# Nanobody variants against a Vibrio cupin protein

The target was a cupin domain-containing protein from Vibrio parahaemolyticus, and the sequence used may represent a single domain.

Target sequence: MLNMDFSQRVVIETGSQNWVASPSQGVWRKPLEREAKESGHVTSVVKYEAGSRFSPHFHPYGEEIFVLSGEFRDELGIYPTHTWLRSPHMSEHFPFVEEETVIWVKTGHFRSEVEWKCETLRT

Starting binder, a nanobody (VHH) of 116 residues: QVQLQESGGGLVQAGGSLRLSCAASGNTAGLGSMGWYRQAPGKEREFVAGILLTNTLYADSVKGRFTISRDNAKNTVYLQMNSLKPEDTAVYYCAAYDRKTQATYWGQGTQVTVSS

Backbone model:
């Protein structure tokens, strides 16, 4: 568990944090929030070294990304600095970067009933 | 558009097994990842298992007991549920992400009830 008590204000100057290596080669993280369970709530600043490519993966509870620097890419498009994108439950992508890229990312947070949008209930 | 149809739910005693199936039909050429979610009465819908190509992911509560698999020729995903517990009682929903529409489609759900 990291910063998951939402009754507490949290302020982190990420410029002073050290980068932590990800299991993925060429990926570094500054953890901000972490729920200790599979597909749990996670917020991080993530750095991708230039030329990084990743295996296809999917997000059971969706994903929210803001590009802080560089240019984030996937099979669907190119997302320059200051682009915000949100992907639904089960969404997949094959991310890659050509230059060093830094993003803010949140996953595992779309869990309320409103976010599930069951189309068959609208008849 | 993609339609998803679950089957295989039912009543089973604790310790028993069930196999759920989800068949996709309609415009399935763009289908990517597929998975299972469940919702018990009064609780939020939660992720159970998902599959993309050969990569699988499981919720901690089912890891080691449930297995997801996929038959691409039939556009069907399966959930083998072993060592079932009363807390596995829920409506189980199939979900599939369509790369073409960039949207997630959901089935109607199938009830699984595990008795003590």
């Amino acid at each position: 568990m990291l910063n998951m008590d939402f009754s507490q204000r949290v302020v982190i100057e990420t410029g002073s944090q050290n980068w932590v290596a990800s299991p993925s080669q060429g990926v570094w993280r500054k953890p901000l929030e972490r729920e200790a369970k599979e597909s749990g709530h996670v917020t991080s600043v993530v750095k991708y070294e230039a030329g990084s490519r990743f295996s296809p993966h999917f997000h059971p509870y969706g994903e929210e990304i803001f590009v802080l620097s560089g240019e984030f890419r996937d099979e669907l498009g190119i997302y320059p600095t200051h682009t915000w994108l949100r992907s639904p439950h089960m969404s997949e992508h094959f991310p890659f970067v050509e230059e060093e890229t830094v993003i803010w990312v949140k996953t595992g947070h779309f869990r309320s009933e409103v976010e599930w949008k069951c189309e068959t209930l609208r008849t | 558009q993609v339609q998803l149809q679950e089957s295989g739910g039912g009543l089973v005693q604790a310790g028993g097994s069930l196999r759920l199936s989800c068949a996709a039909s309609g415009n399935t050429a763009g289908l990517g990842s597929m998975g299972w979610y469940r919702q018990a009465p009064g609780k939020e819908r939660e992720f159970v298992a998902g599959i993309l190509l050969t990569n699988t992911l499981y919720a901690d509560s089912v890891k080691g007991r449930f297995t997801i698999s996929r038959d691409n020729a039939k556009n069907t995903v399966y959930l083998q549920m072993n060592s079932l517990k009363p807390e596995d009682t829920a409506v189980y929903y199939c979900a599939a992400y369509d790369r073409k529409t960039q949207a997630t489609y959901w089935g109607q759900g199938t009830q699984v009830t595990v008795s003590s």

The site combined target strand residues H57, F58 and M90 to E92 with loop residues such as E38, P60, Y61, P88 and H89, and with W116 on a helix. All structures and binding outcomes here came from a model, and none was measured. Numbering is sequential along each chain and follows no antibody scheme.

Every change was made in the binder. Each variant was built from and compared with the reference, the best design up to that point, beginning with the starting sequence.

## The strand surface at F58, M90 and E92

Variant 1 changed S to R at position 33, I to L at position 51 and Y to Q at position 58. On the prediction, I called it a heavy loser for binding. In the reference, CDR1 residue S33 lay against target F58 and hydrogen-bonded to M90 and E92, while binder I51 and Y58 only grazed the target. The variant could not be placed reliably, perhaps because arginine was too long for the serine's space.

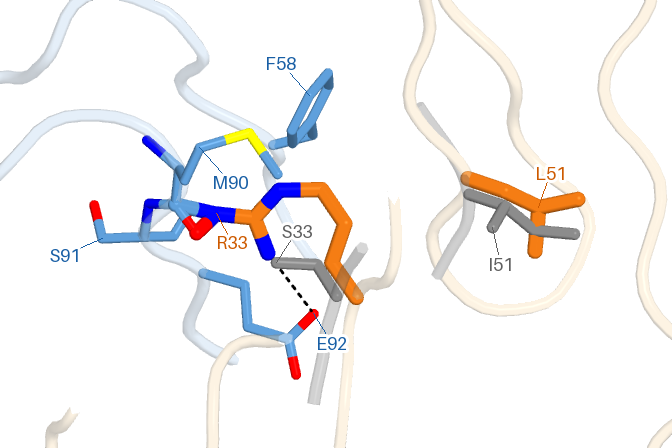
S to R at position 33 and I to L at position 51 near target F58, M90 and E92, with old side chains gray, new ones orange and target residues blue. Only one of the repeated predictions is pictured each time, with dashes for its possible hydrogen bonds; the discussion ignores those that don't recur across predictions.

Variant 2 changed G to Y at position 35, L to D at position 57 and Y to R at position 97. Our calculations indicated that this strongly disfavored complex formation. Binder Y35 gained packing against target F58, P60 and M90, but D57 lost the leucine's contacts with E38 and P60, and R97 lost the tyrosine's with S91 and E92. Binder S33 also gave up its bond to the M90 backbone. The gains, including a salt bridge from binder R45 to target E113, apparently did not compensate.

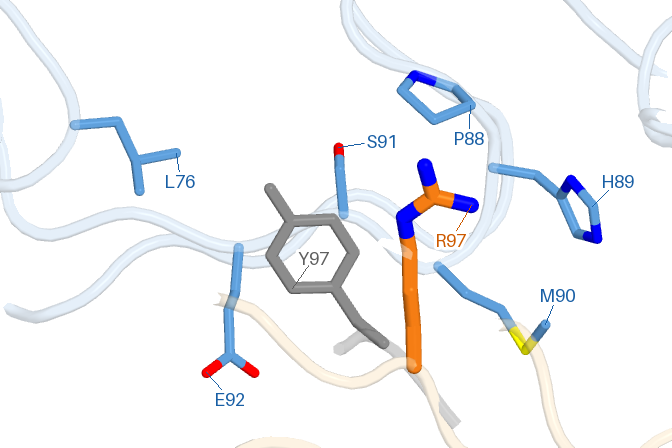
Y to R at position 97, beside target P88, M90, S91 and E92.

Variant 3 changed G to H at position 32, L to M at position 53 and T to Q at position 104. After these changes, the modelled binder likely bound far more loosely. Binder T104 had hydrogen-bonded to the backbone of target H89, an arrangement that the longer glutamine might not reproduce. No dependable structure emerged to test that idea.

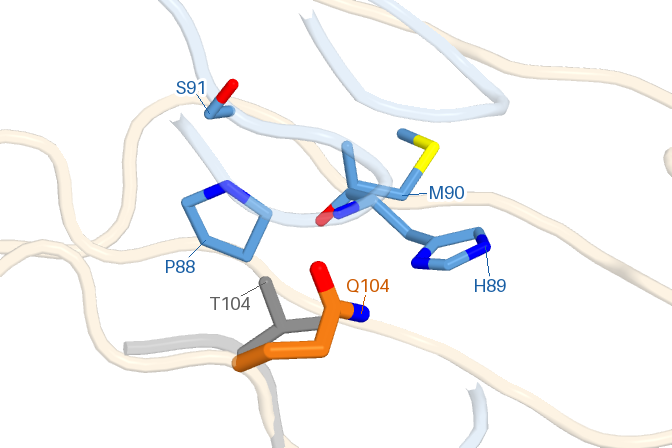
T to Q at position 104, overlaid on the reference pose near target P88, H89 and M90.

Variant 4 changed G to K at position 32, Y to F at position 58 and R to L at position 99. According to the prediction, it bound worse than the reference. Binder R99 had formed a salt bridge with target E92, whereas L99 rested against E75 and L76. The new K32 only brushed E92, and position 58 stayed peripheral. Hydrogen bonds from binder S33 to E92 and from D60 to target E38 also disappeared. Weaker pairing with E92 was a plausible cause.

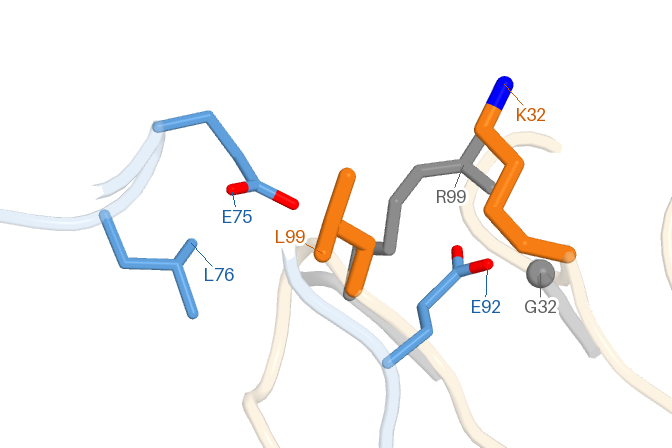
R to L at position 99 and G to K at position 32, with target E75, L76 and E92.

Variant 5 changed S to K at position 33 and Y to E at position 97. Binding was expected to fall sharply relative to the reference. Binder Y97 had spread its ring across target P88, M90, S91 and E92. Glutamate would remove that flat surface and bring negative charge toward E92, while lysine might crowd position 33, although the variant's placement was too uncertain to show either effect.

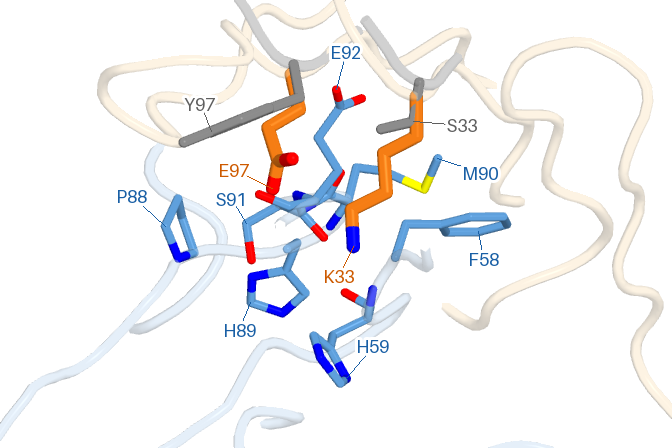
S to K at position 33 and Y to E at position 97, overlaid on the reference pose by target F58, P88, M90 and E92.

## The binder's glycines and the surrounding loops

Variant 6 changed G to P at position 50, L to Y at position 57 and T to N at position 104. I judged it a predicted loser by a wide margin. Binder G50 had lightly touched target F58 and M90, L57 had covered E38, F58 and P60, and T104 had bonded to H89. Proline could have distorted the start of CDR2, but without a credible complex the cause stayed open.

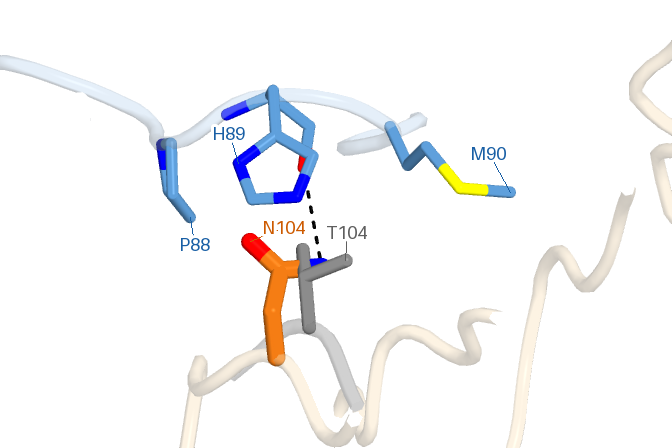
T to N at position 104, next to target P88, H89 and M90.

Variant 7 changed G to N at position 32, G to N at position 35 and L to E at position 53. The calculations weighed heavily against complex formation and gave no trustworthy binding geometry. The glycines had sat just within reach of target E92 and M90, respectively, so added side chains may have disturbed the fit there.

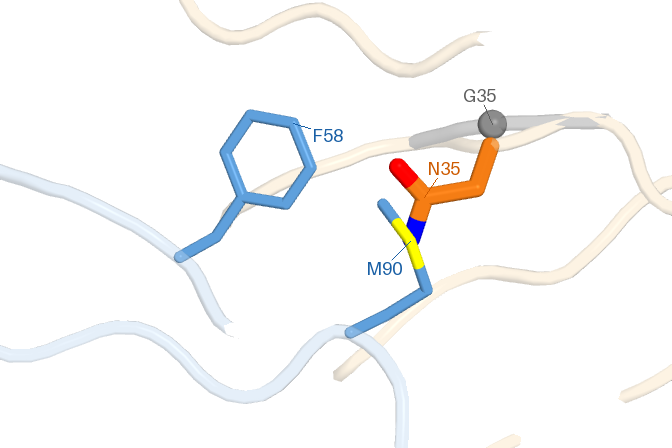
G to N at position 35, overlaid on the reference pose beside target F58 and M90.

Variant 8 changed G to R at position 50 and Y to L at position 58. The binder was then predicted to hold much more loosely, and its orientation was unresolved. Binder Y58 had only skimmed target E38. I suspected that a large, charged residue at position 50 suited the hydrophobic target pair F58 and M90 poorly.

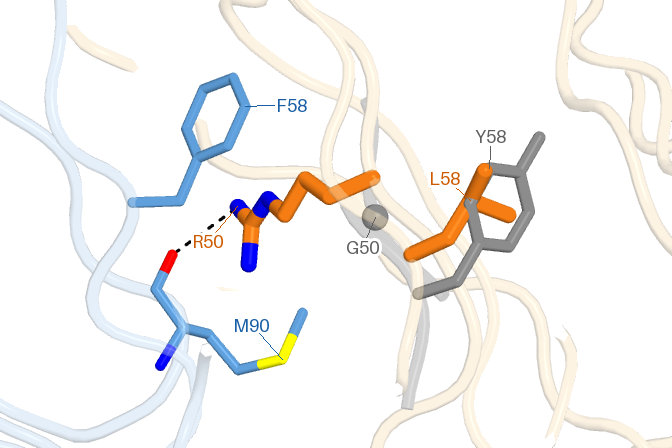
G to R at position 50 and Y to L at position 58, with target F58 and M90.

Variant 9 changed G to N at position 32, L to V at position 53 and Y to G at position 97. The prediction put its binding far below the reference. No reliable complex was found, but glycine had no side chain to replace the tyrosine's packing across target P88 and M90 to E92.

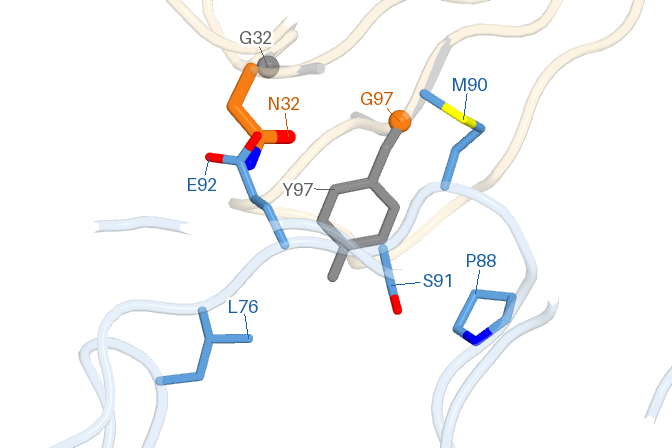
Y to G at position 97 and G to N at position 32, overlaid on the reference pose near target P88, M90 and E92.

## Around the acidic residues E92 and E38

Variant 10 changed S to D at position 33, L to R at position 57 and R to W at position 99. Expected binding decreased greatly, and the binder's position became uncertain. These changes removed the salt-bridge partner of target E92, put an acid near it, and introduced charge where leucine had covered target F58 and P60. Any of these could have contributed.

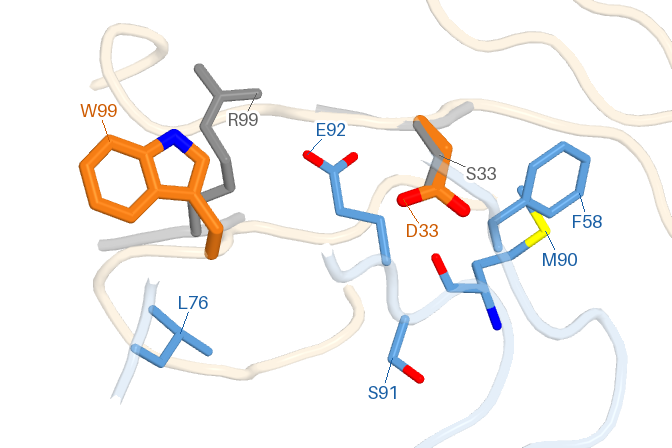
R to W at position 99 and S to D at position 33, overlaid on the reference pose by target F58, L76, M90 and E92.

Variant 11 changed G to I at position 35, I to N at position 51 and L to M at position 57. I counted it a severe loser in predicted binding. Branched isoleucine might have crowded target M90, and asparagine put a polar group at a position that usually faces into the nanobody fold. With no convincing pose, I could not tell whether M57 kept the leucine's contacts with target E38, F58 and P60.

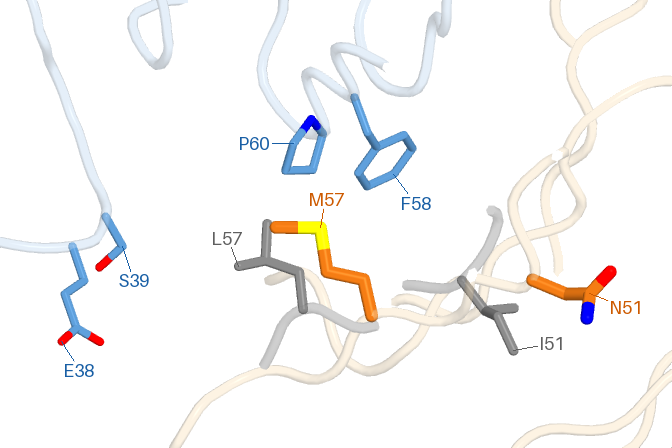
L to M at position 57 and I to N at position 51, near target E38, F58 and P60.

## CDR1 and CDR3 along P88 to E92

Variant 12 changed L to G at position 53, Y to L at position 97 and T to P at position 104. Our calculations indicated that complex formation was much less favorable, with no well-defined arrangement. Leucine lacked the tyrosine's broad ring, and proline, which cannot donate a hydrogen bond, may have broken the link to the target H89 backbone.

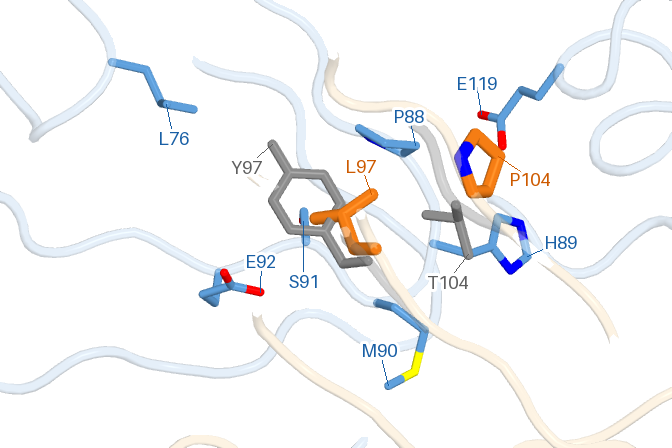
Y to L at position 97 and T to P at position 104, along target P88 to E92.

Variant 13 changed S to A at position 33 and Y to T at position 97. After this pair, binding was likely far weaker in the model, which could not settle the binder's placement. Alanine removed the hydroxyl that had bonded to the target M90 backbone, and threonine was probably too short to span P88 to E92. Added bulk could not explain this loss.

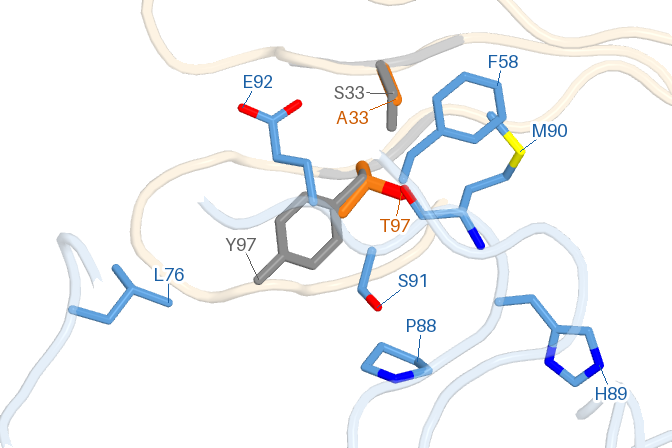
Y to T at position 97 and S to A at position 33, overlaid on the reference pose with target F58, P88, M90 and E92.

Variant 14 changed S to I at position 33 and M to Y at position 34. It was predicted to bind far worse than the reference and yielded no dependable complex. The serine hydroxyl was again missing. Binder M34 had scarcely reached target M90 and normally points into the nanobody core, so tyrosine may also have strained the fold.

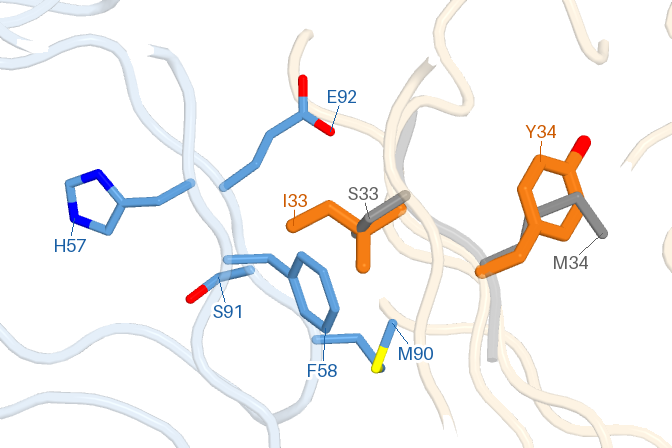
S to I at position 33 and M to Y at position 34, near target F58, M90 and E92.

Variant 15 changed L to I at position 31, L to R at position 53 and Y to H at position 97. Binding was expected to increase, and this variant became the reference with all three changes. Binder I31 made no steady contact, while R53 just reached target P56 and F94, which leucine had not. H97 kept a ring against M90 and S91 but lost packing with P88 and E92. The reach of R53 may have helped, though the contacts did not clearly explain the gain.

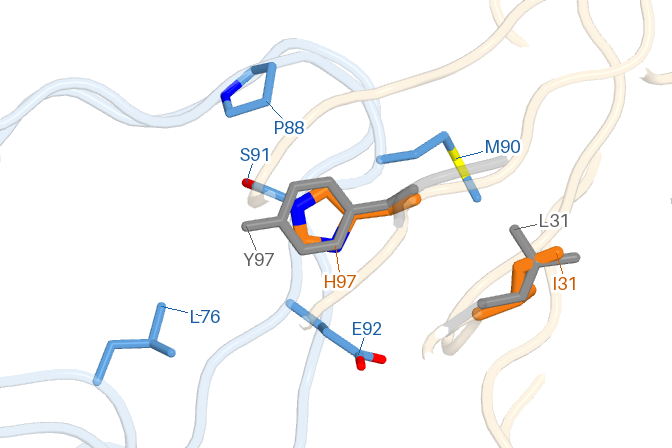
Y to H at position 97 and L to I at position 31, with target P88, M90, S91 and E92.

## CDR2 at P56 to F58, and the CDR3 rim

Variant 16 changed L to M at position 52, H back to Y at position 97 and Q to N at position 102. I called it a predicted winner, and it became the reference. Binder M52 kept the leucine's contacts with target P56, H57, F58 and E92, while N102 loosened the contact with L76. Y97 recovered its packing with P88 and E92, a plausible source of the gain, although no change was tested alone.

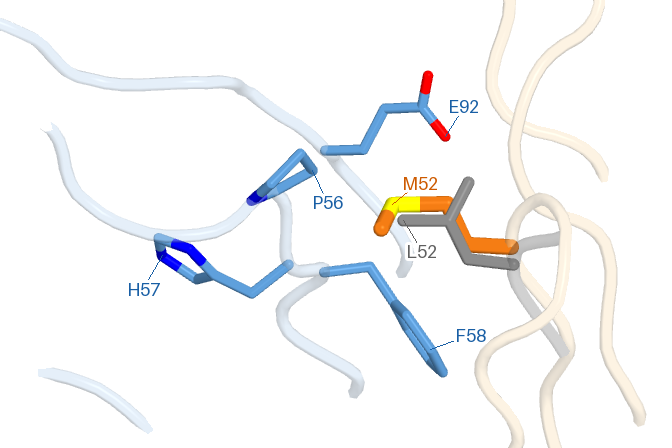
L to M at position 52, against target P56, H57, F58 and E92.

Variant 17 changed I to V at position 51 and A to R at position 103. Our calculations indicated that the pair favored complex formation, so both were carried into the reference. V51 grazed target F58 as isoleucine had, and R103 lost the alanine's faint contact with P88. Elsewhere, binder Y37 gained a hydrogen bond to the target M90 backbone. The benefit may have been indirect, since neither new side chain explained it.

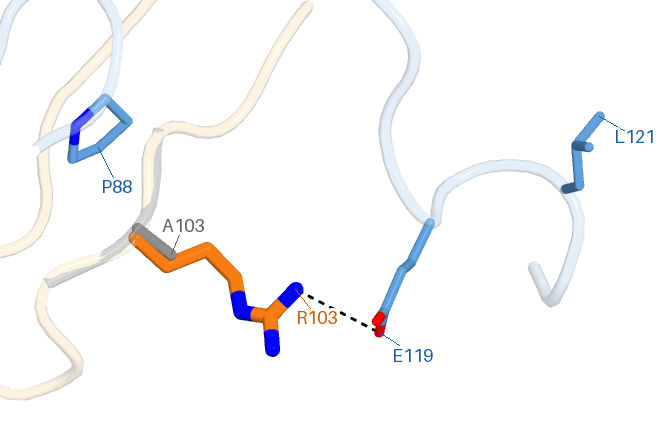
A to R at position 103, with target P88, E119 and L121.

Variant 18 changed G to Y at position 32, V to L at position 51 and M to K at position 52. Afterwards, the modelled binder likely bound much more loosely. Y32 gained a hydrogen bond and K52 a salt bridge to target E92, but position 52 let go of P56 and H57, and L51 no longer reached F58. The binder shifted, and its Y37 traded the M90 backbone bond and W116 packing for contacts with Y61 and H89. Binder S33 also lost its backbone bond to E92. The new polar contacts apparently came at the expense of the wider fit.

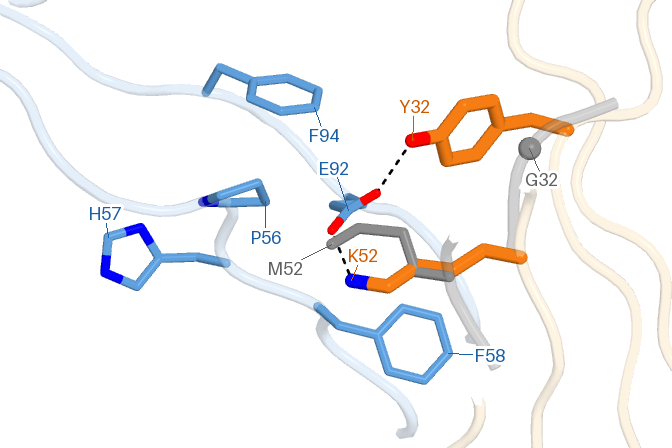
M to K at position 52 and G to Y at position 32, near target P56, H57, F58 and E92.

## The interface as a whole

The best design was variant 17, predicted to bind far better than the start. It carried I31, V51, M52, R53, N102 and R103, with the original Y97 restored.

Final sequence: QVQLQESGGGLVQAGGSLRLSCAASGNTAGIGSMGWYRQAPGKEREFVAGVMRTNTLYADSVKGRFTISRDNAKNTVYLQMNSLKPEDTAVYYCAAYDRKTNRTYWGQGTQVTVSS

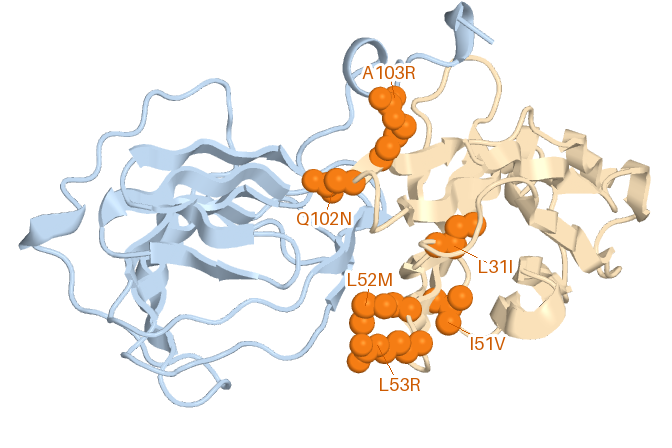
The whole final complex, with the target pale blue, the binder pale orange and side chains that differ from the start as orange spheres.

The predictions favored a binder that covered target F58, P60 and M90 with hydrophobic groups while hydrogen-bonding to the nearby backbone. Framework residues did much of this, although they were never varied. Binder Y37 and F47 lay over P60 and M90, R45 and W106 met target W116, and K63 paired with target E38 in the final complex.

In the CDRs, the favored designs had small hydroxyl side chains at positions 33 and 104, bonding to the target backbone at M90 and H89. They had an aromatic ring at position 97, with tyrosine covering more than histidine, and arginine at position 99 opposite target E92. Leucine or methionine at position 52 and leucine at position 57 flanked target F58, while R53 reached F94.

The predictions went against variants that replaced binder S33, L57, R99 or T104, removed the ring at position 97, put lysine at position 52, or added side chains at G32, G35 or G50. Because changes always came in groups, each of these preferences remained an inference. Overall, the modelled gains came with conservative swaps and arginines at the rim, leaving the central packing and backbone hydrogen bonds in place.